Designing a minibinder against a short-chain dehydrogenase

The target is a short-chain dehydrogenase, a member of a large family of enzymes that use NAD or NADP as a cofactor.

Target sequence: MDKKVAVLTGGTSGIGMQTALALKDAGYTVYELSRRAQGVEGLNHLVADVTDEAAVKNAVDEIIEREGRIDVLVNNAGFGISGAVEFTKTEDAKRLFDTNFFGMVNMNRAVIPVMREAGRGRIVNIGSVAGQIPIPFQTYYSAAKAATNSYTMALANELRPYGVTVCAVQPGDIKTGFTKAREKSIDGDDIYGGRIGRSVARMEHDEQTGMEPSIAGRFIADVAMKKKVSPIYTIGASYSFLTFLTRFMSRKTMNKIIGSIYAK

Starting design, a 74-residue minibinder: SNYPEEKLDEVLIELFRLFKEIDKDENLPGFVLQEDKFKSGEKTKKKTREIFDIVRKKFPDFKELLDELEKRLL

Here is the predicted structure of the unmutated complex.
Amino acid sequence: MDKKVAVLTGGTSGIGMQTALALKDAGYTVYELSRRAQGVEGLNHLVADVTDEAAVKNAVDEIIEREGRIDVLVNNAGFGISGAVEFTKTEDAKRLFDTNFFGMVNMNRAVIPVMREAGRGRIVNIGSVAGQIPIPFQTYYSAAKAATNSYTMALANELRPYGVTVCAVQPGDIKTGFTKAREKSIDGDDIYGGRIGRSVARMEHDEQTGMEPSIAGRFIADVAMKKKVSPIYTIGASYSFLTFLTRFMSRKTMNKIIGSIYAK
Amino acid sequence: SNYPEEKLDEVLIELFRLFKEIDKDENLPGFVLQEDKFKSGEKTKKKTREIFDIVRKKFPDFKELLDELEKRLL
């Protein structure tokens, strides 16, 4: 019996690694793509920068040459930027979008023809609760993840007739190296009354005391393998509660609540 | 019911704060929101009821709202 094939981006650490390992444990042949020269033991590693469309195409072609199929794609590669919009260079904001959004676009454009022609496939886009409940001093990250949700829902409708399903998963606060990898600035904190520094410290505390990545990774793997999927999933009690509230509370109220937590 | 806006925010923030304790607990399954319903195990549902009990005692004027929110979540 032919093994199913999963491709995952950003799979050398954190949620991506745990998702890839959970898919391997479920019997998938798993390929992870990252910029790192070295992969993770037990996973097939290819070096690719998701912002380089030619590199993505070449990596996908190599997987198809080796395996003949791709059944699951998990778009997880990304990074964070925190700081005030006023003091964040536009070029850095664009670079965040190139990875977090257009990296997903590049991967999907390379993989969709394979899945559509096969009449089967699952695309899981790793979003964030910040995409639905925007986080102050992570404004560009929040915007990119909101774009991911919109993109996911539209693409799911495009691909439905071809047996290809698309969904997003929104993690909350997860204990990963993402906190250390986030590009952080408190530039302008004197102008902002110390609010930037307090917000960044709160974000770091919440992430460092959050959910274990293995729990999130197993959930994402389960979503990748489900027969039927919802368009968007939220992981974690606290942010699931907040996303639930968005059905009943005005945008003004929800934004005030988030401001009271992260932008005092 | 119609609640003062500032007091409502305080109630909802307290719920959010207490729910973060679930996120920290390695022995509780994570919550997921799927089609506007929580999908969680019985231990997590029990903890959720306890959280609502705590907040109802702290904010008794919000009992009706808290009862409705709990009912919709569980």

The site lies mostly near the target's C-terminus. A strand running from Ile232 to Ile235 leads through Gly236 into a helix that begins with Ala237 and Ser238 and displays Phe241, Phe244 and Leu245. A further helix carries Lys256, Ile257 and Ile261. The binder lays its first helix across these helices, sets a short strand beside the target's strand, and reaches in with its third helix.

Every structure and outcome here comes from computation, and none has been measured. Each mutant is made from the best design so far and compared with it. Residues numbered up to 74 are the binder's, and higher numbers are the target's.

1. The Asp23→Leu mutant is predicted to bind more weakly than the starting design. Asp23 sits against Gly236 and Ala237, hydrogen bonding to the backbone of Ala237 and Ser238 and to the Ser238 side chain. Aspartate suits the start of a helix, where backbone NH groups lack partners. Leucine cannot accept these bonds, which probably explains why the mutant has no reliable placement on the target. Asp23 stays.

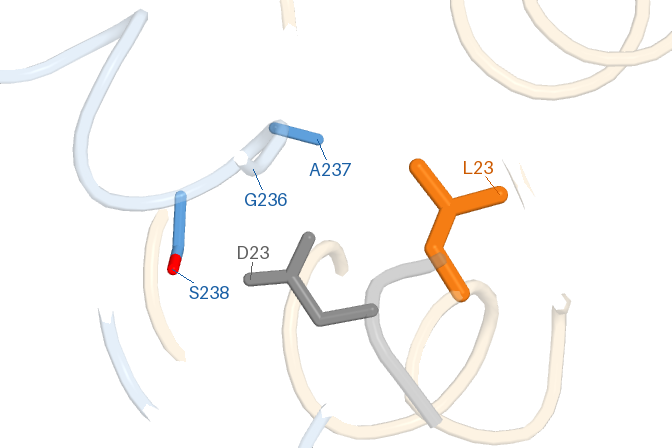
Asp23→Leu laid onto the earlier design's pose, with the old side chain in gray, the new one in orange, and target residues Gly236, Ala237 and Ser238 in blue. Only one of the repeated predictions is pictured each time, with dashes for its possible hydrogen bonds; the description keeps to bonds found in a majority of the models.

2. With Glu26→Pro and Phe31→Val, the binder's predicted affinity rises. Glu26 lies near the like-charged Glu212, whereas proline makes no lasting target contact. Val31 keeps the backbone hydrogen bond to Gly236 and the contact with Ala237, and also nestles against Gly236. Relief of charge repulsion or a neater loop fit could be responsible, and both substitutions are carried forward.

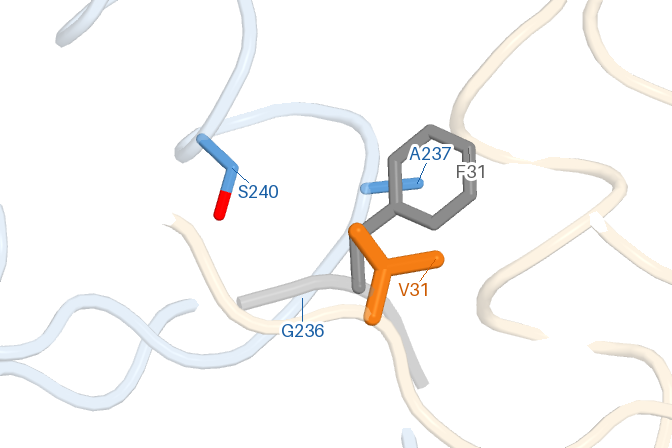
Phe31→Val beside target residues Gly236, Ala237 and Ser240.

3. The mutant carrying Ile22→Glu and Leu33→Met is expected to associate far less readily than the best design so far. Ile22 rests on Ala237, while Leu33 pairs its backbone with Thr234 and fits against Ser240, Thr243 and Phe244. The mutant yields no trustworthy bound structure. A charge beside Ala237 may be costly, or flexible methionine may fill leucine's space poorly. Neither is kept.

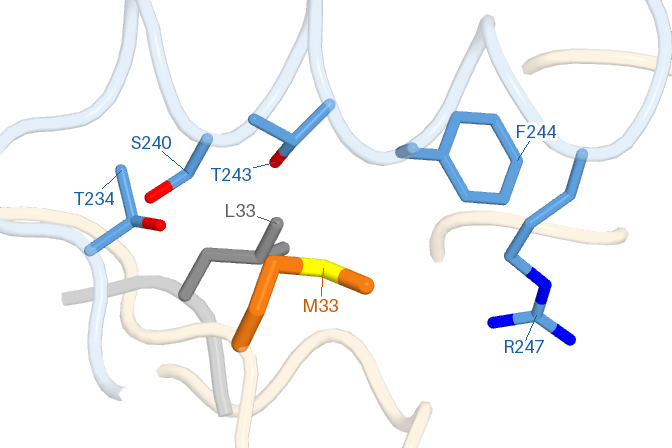
Leu33→Met among target residues Thr234, Ser240, Thr243 and Phe244.

4. Modelling places the Phe16→Leu and Phe19→Tyr mutant below the best design so far. Phe16 spans Ser238, Tyr239, Leu242 and Ile261, but leucine reaches only Ser238 and Leu242. Tyr19 keeps the old ring's contacts with Ala237, Ser238 and Phe241. The shorter reach at position 16 looks the likelier cause, although the new hydroxyl could also matter. Both phenylalanines stay.

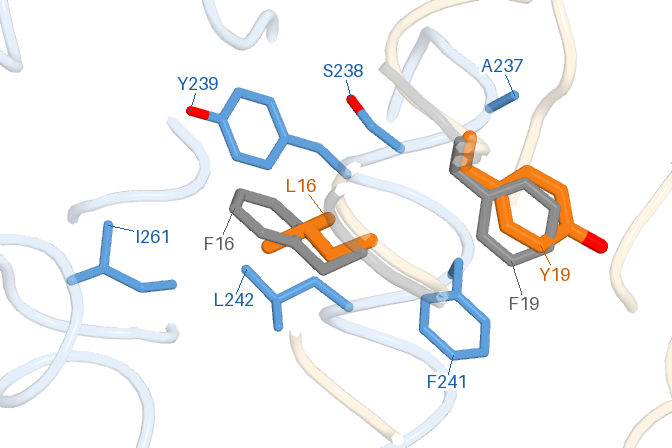
Phe16→Leu and Phe19→Tyr with target residues Ala237, Ser238, Tyr239, Phe241, Leu242 and Ile261.

5. For Phe19→Lys with Ile22→Trp, computed affinity is greatly diminished. Phe19 and Ile22 both cover Ala237, and Phe19 also meets Ser238 and Phe241. Lysine brings a charge to this largely nonpolar patch and tryptophan adds considerable bulk. Either might explain why the mutant's position on the target is uncertain, and the pair is dropped.

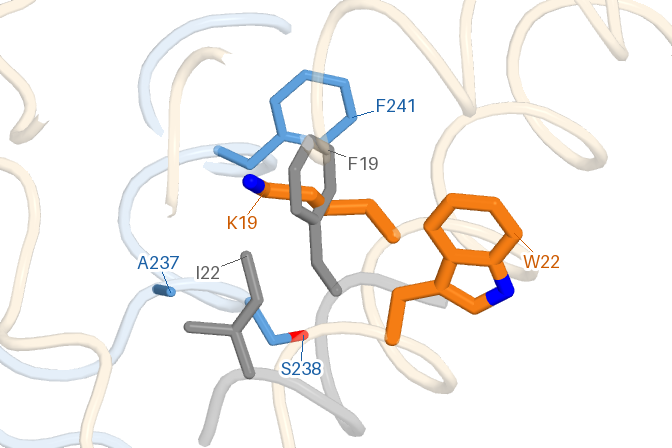
Phe19→Lys and Ile22→Trp near target residues Ala237, Ser238 and Phe241.

6. If Leu12→Glu and Glu35→Leu are built in, the target is predicted to find the binder a much looser partner. Leu12 lies against Leu245, Met249 and Ile257, and Glu35 hydrogen bonds to Ser230. No convincing complex emerges for the mutant. Burying a carboxylate among hydrophobic side chains is a plausible cause, though Leu35 also lacks a polar group for Ser230. Both are set aside.

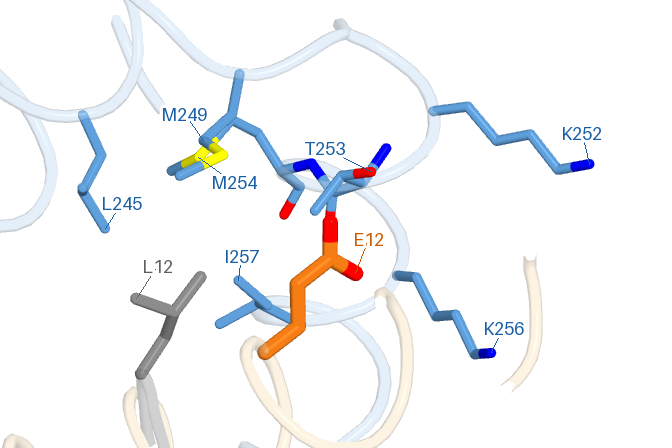
Leu12→Glu laid onto the earlier design's pose, near target residues Leu245, Met249, Lys256 and Ile257.

7. The Asp36→Gly mutant has predicted binding on par with that of the best design so far. Asp36 forms a salt bridge with Arg247, whereas glycine only grazes Arg247 and Phe244. The hydrogen bond from Glu35 to Ser230 also disappears. These polar contacts seem to add little, perhaps because water competes for them. With nothing gained, Asp36 stays.

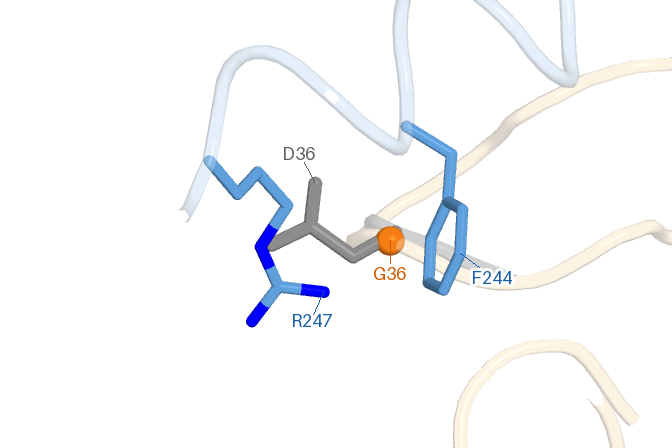
Asp36→Gly beside target residues Phe244 and Arg247.

8. When Asp9→Asn and Phe38→Val modify the binder, its modelled affinity falls. Asn9 gives up the salt bridge to Lys256 and merely brushes Thr253 and Ile257. Phe38 covers Ala237, Ser240 and Phe241, while valine touches Phe244 instead. The cost could come from the missing ring, the missing charge pair or both, and neither substitution is retained.

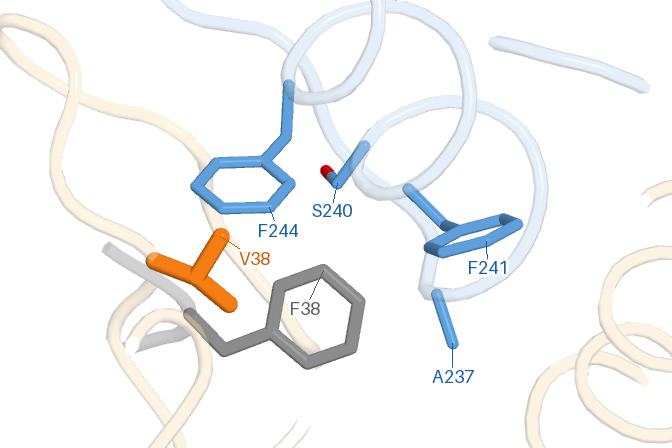
Phe38→Val with target residues Ala237, Ser240, Phe241 and Phe244.

9. A binder with Phe16→Tyr and Ile22→Leu is expected to associate less readily than the best design so far. Tyr16 meets the same residues as phenylalanine, and Leu22 still rests on Ala237. Glu35 loses its bond to Ser230, but that also happens in mutant 7 without harm, so the contacts do not explain the result. Phe16 and Ile22 remain.

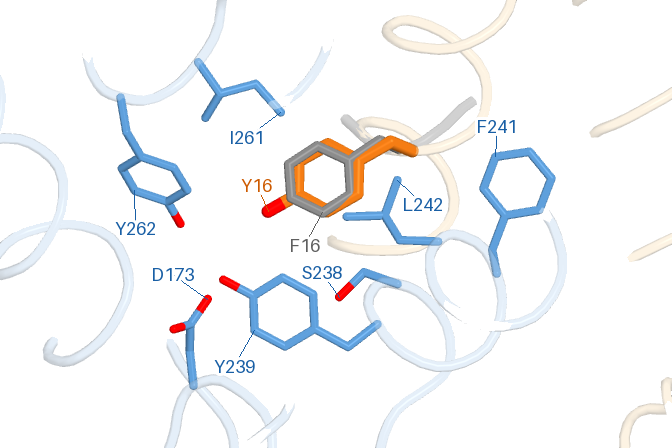
Phe16→Tyr among target residues including Ser238, Tyr239, Leu242 and Ile261.

10. Modelling Asp23→Leu again, now alongside Pro26 and Val31, places it far below the best design so far. Leucine once more cannot supply aspartate's hydrogen bonds to Ala237 and Ser238, and no dependable binding arrangement appears. The altered loop evidently does not compensate, so Asp23 is kept.

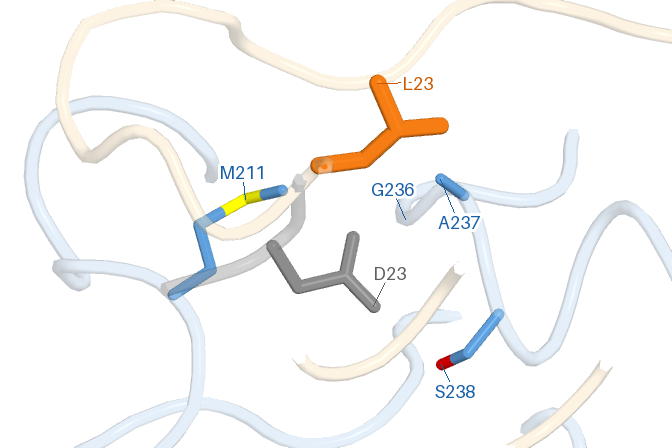
Asp23→Leu laid onto the earlier design's pose, with target residues Met211, Gly236, Ala237 and Ser238.

11. For Leu73→Met, predicted affinity improves over the best design so far. Leu73, in the binder's third helix, touches Phe244. Methionine lies against Phe241 instead, and the binder's Phe38 picks up Phe244 while leaving Ala237. A flexible side chain may let this aromatic cluster settle better, though the contacts are not a full explanation, since leucine also reaches Phe241 in some earlier designs. Met73 is carried forward.

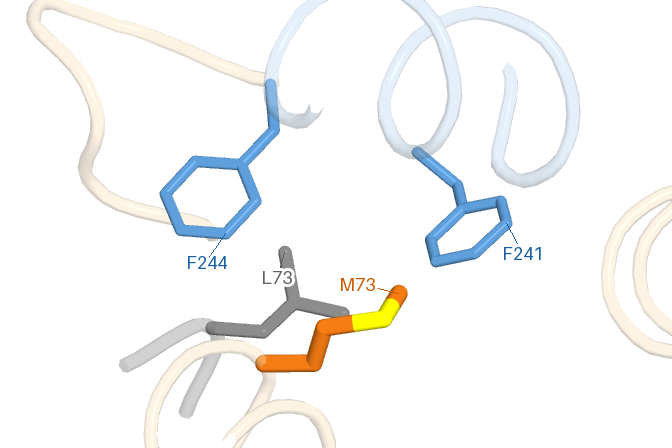
Leu73→Met beside target residues Phe241 and Phe244.

12. If Phe16→Leu and Val31→Thr are introduced, the target is expected to find the binder a far looser partner. Leu16 gains Phe241 but again loses Tyr239 and Ile261. Thr31 preserves valine's backbone bond to Gly236 and its contact with Ala237. The echo of mutant 4 points toward position 16, although a more polar residue at 31 may share the blame. Both are discarded.

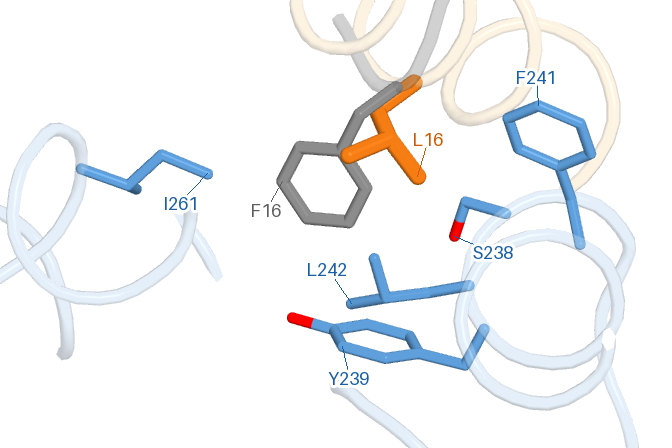
Phe16→Leu with target residues Ser238, Tyr239, Phe241, Leu242 and Ile261.

13. The Glu5→Ile mutant shows computed binding about level with that of the best design so far. Glu5 makes a salt bridge with Lys256, which isoleucine hardly reaches. As with Asp36, the charge pair appears to be worth little on balance. The design keeps Glu5.

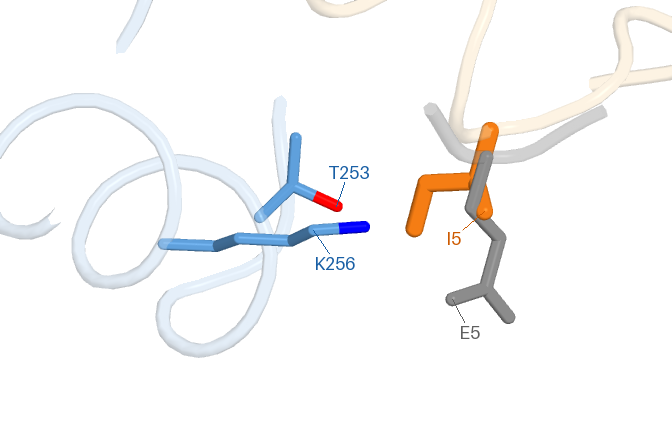
Glu5→Ile near target residues Thr253 and Lys256.

14. With Asp9→Ile, the binder's predicted affinity rises. The salt bridge to Lys256 goes, but isoleucine still lies along that lysine and adds contact with Ile257. Nonpolar packing seems to outweigh the charge pair here. That would also fit mutant 8, where asparagine gives up the bridge without supplying such packing. Ile9 is carried forward.

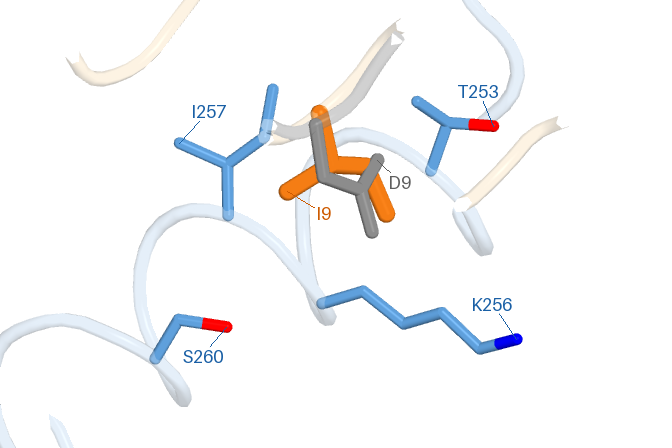
Asp9→Ile among target residues Thr253, Lys256, Ile257 and Ser260.

15. The Ile22→Gly mutant is predicted to associate far less readily than the best design so far. Ile22 touches only Ala237, and glycine holds no stable contact at all. Glycine also tends to destabilize helices, so the penalty may combine an uncovered Ala237 with a less stable first helix in the binder. Ile22 stays.

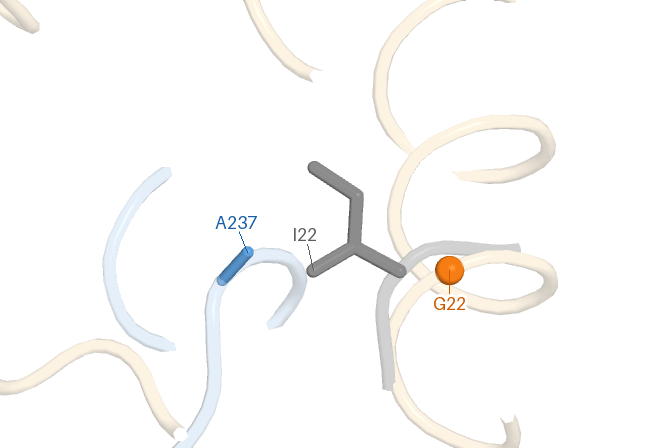
Ile22→Gly beside target residue Ala237.

16. Modelling puts Asp23→Pro with Glu35→Arg far below the best design so far. Pro23 loses all of aspartate's contacts, while Arg35 trades Ser230 for a backbone hydrogen bond with Arg247. The backbone bonds from Val31 to Gly236 and from Leu33 to Thr234 vanish too. Given the Asp23→Leu results, proline is the likelier culprit, and it may also distort the binder's helix and unseat the strand. Neither is kept.

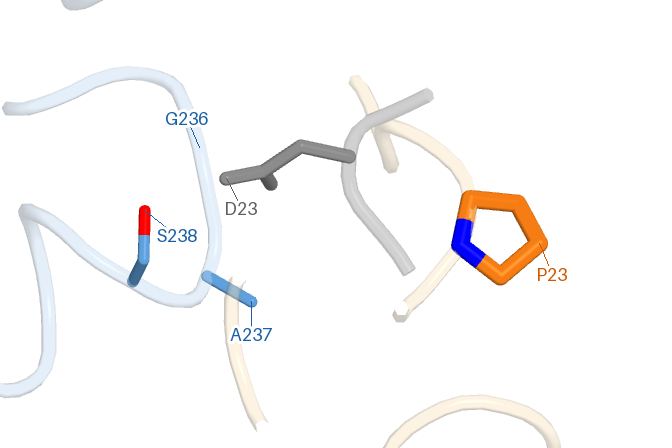
Asp23→Pro with target residues Gly236, Ala237 and Ser238.

17. For Leu12→Val with Gly30→Pro, predicted affinity is greatly improved. Val12 retains Leu245 and Ile257 and adds Phe241, while the binder's Leu8 now meets Met249. Gly30 has no consistent target contact, but proline settles against Ile215 and Ile235 and may stiffen the loop leading into the binder's strand. Their separate contributions are unknown, and both are kept.

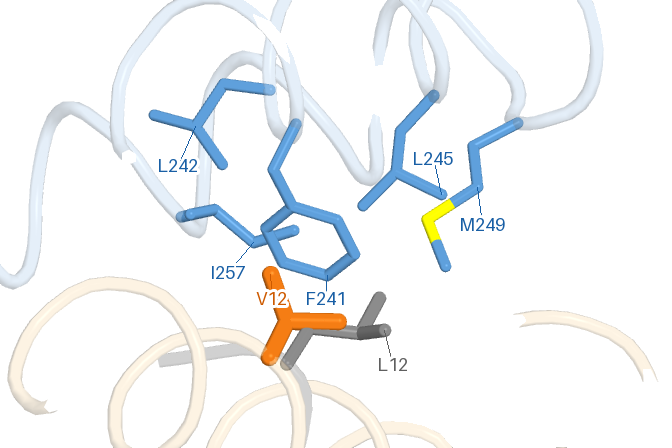
Leu12→Val among target residues Phe241, Leu242, Leu245, Met249 and Ile257.

The best design overall is mutant 17, which combines Asp9→Ile, Leu12→Val, Glu26→Pro, Gly30→Pro, Phe31→Val and Leu73→Met. It is predicted to bind far better than the starting design, and its interface is modelled with confidence.

Final sequence: SNYPEEKLIEVVIELFRLFKEIDKDPNLPPVVLQEDKFKSGEKTKKKTREIFDIVRKKFPDFKELLDELEKRML

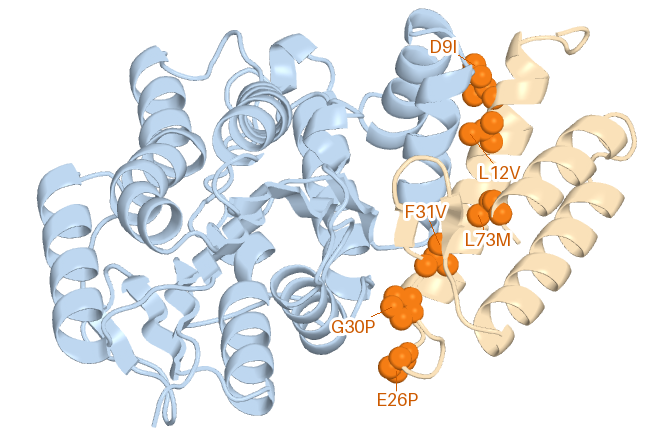
The whole final complex, with the target in pale blue, the binder in pale orange and the side chains that differ from the start as orange spheres.

What does this target want from a binder? The predictions favor a precise polar anchor next to a broad nonpolar surface. The anchor is Asp23, which caps the target helix at Ala237 and Ser238, with Ile22 covering Ala237 beside it. Single substitutions support both residues, as they do isoleucine at 9 against Ile257 and methionine at 73 against Phe241.

Evidence from paired substitutions is less direct, but it favors phenylalanine at 16, 19 and 38, an aliphatic residue such as valine at 12, and a loop with Pro26, Pro30 and Val31. The favored designs also keep the backbone bonds from positions 31 and 33 to the target's Gly236 and Thr234.

The predictions argue against replacing Asp23, stripping the side chain from 22, shrinking the rings at 16 or 38, or putting a charge at 12, 19 or 22. The salt bridges from positions 5, 9 and 36 look dispensable, and at 9 a hydrophobic side chain is predicted to do better.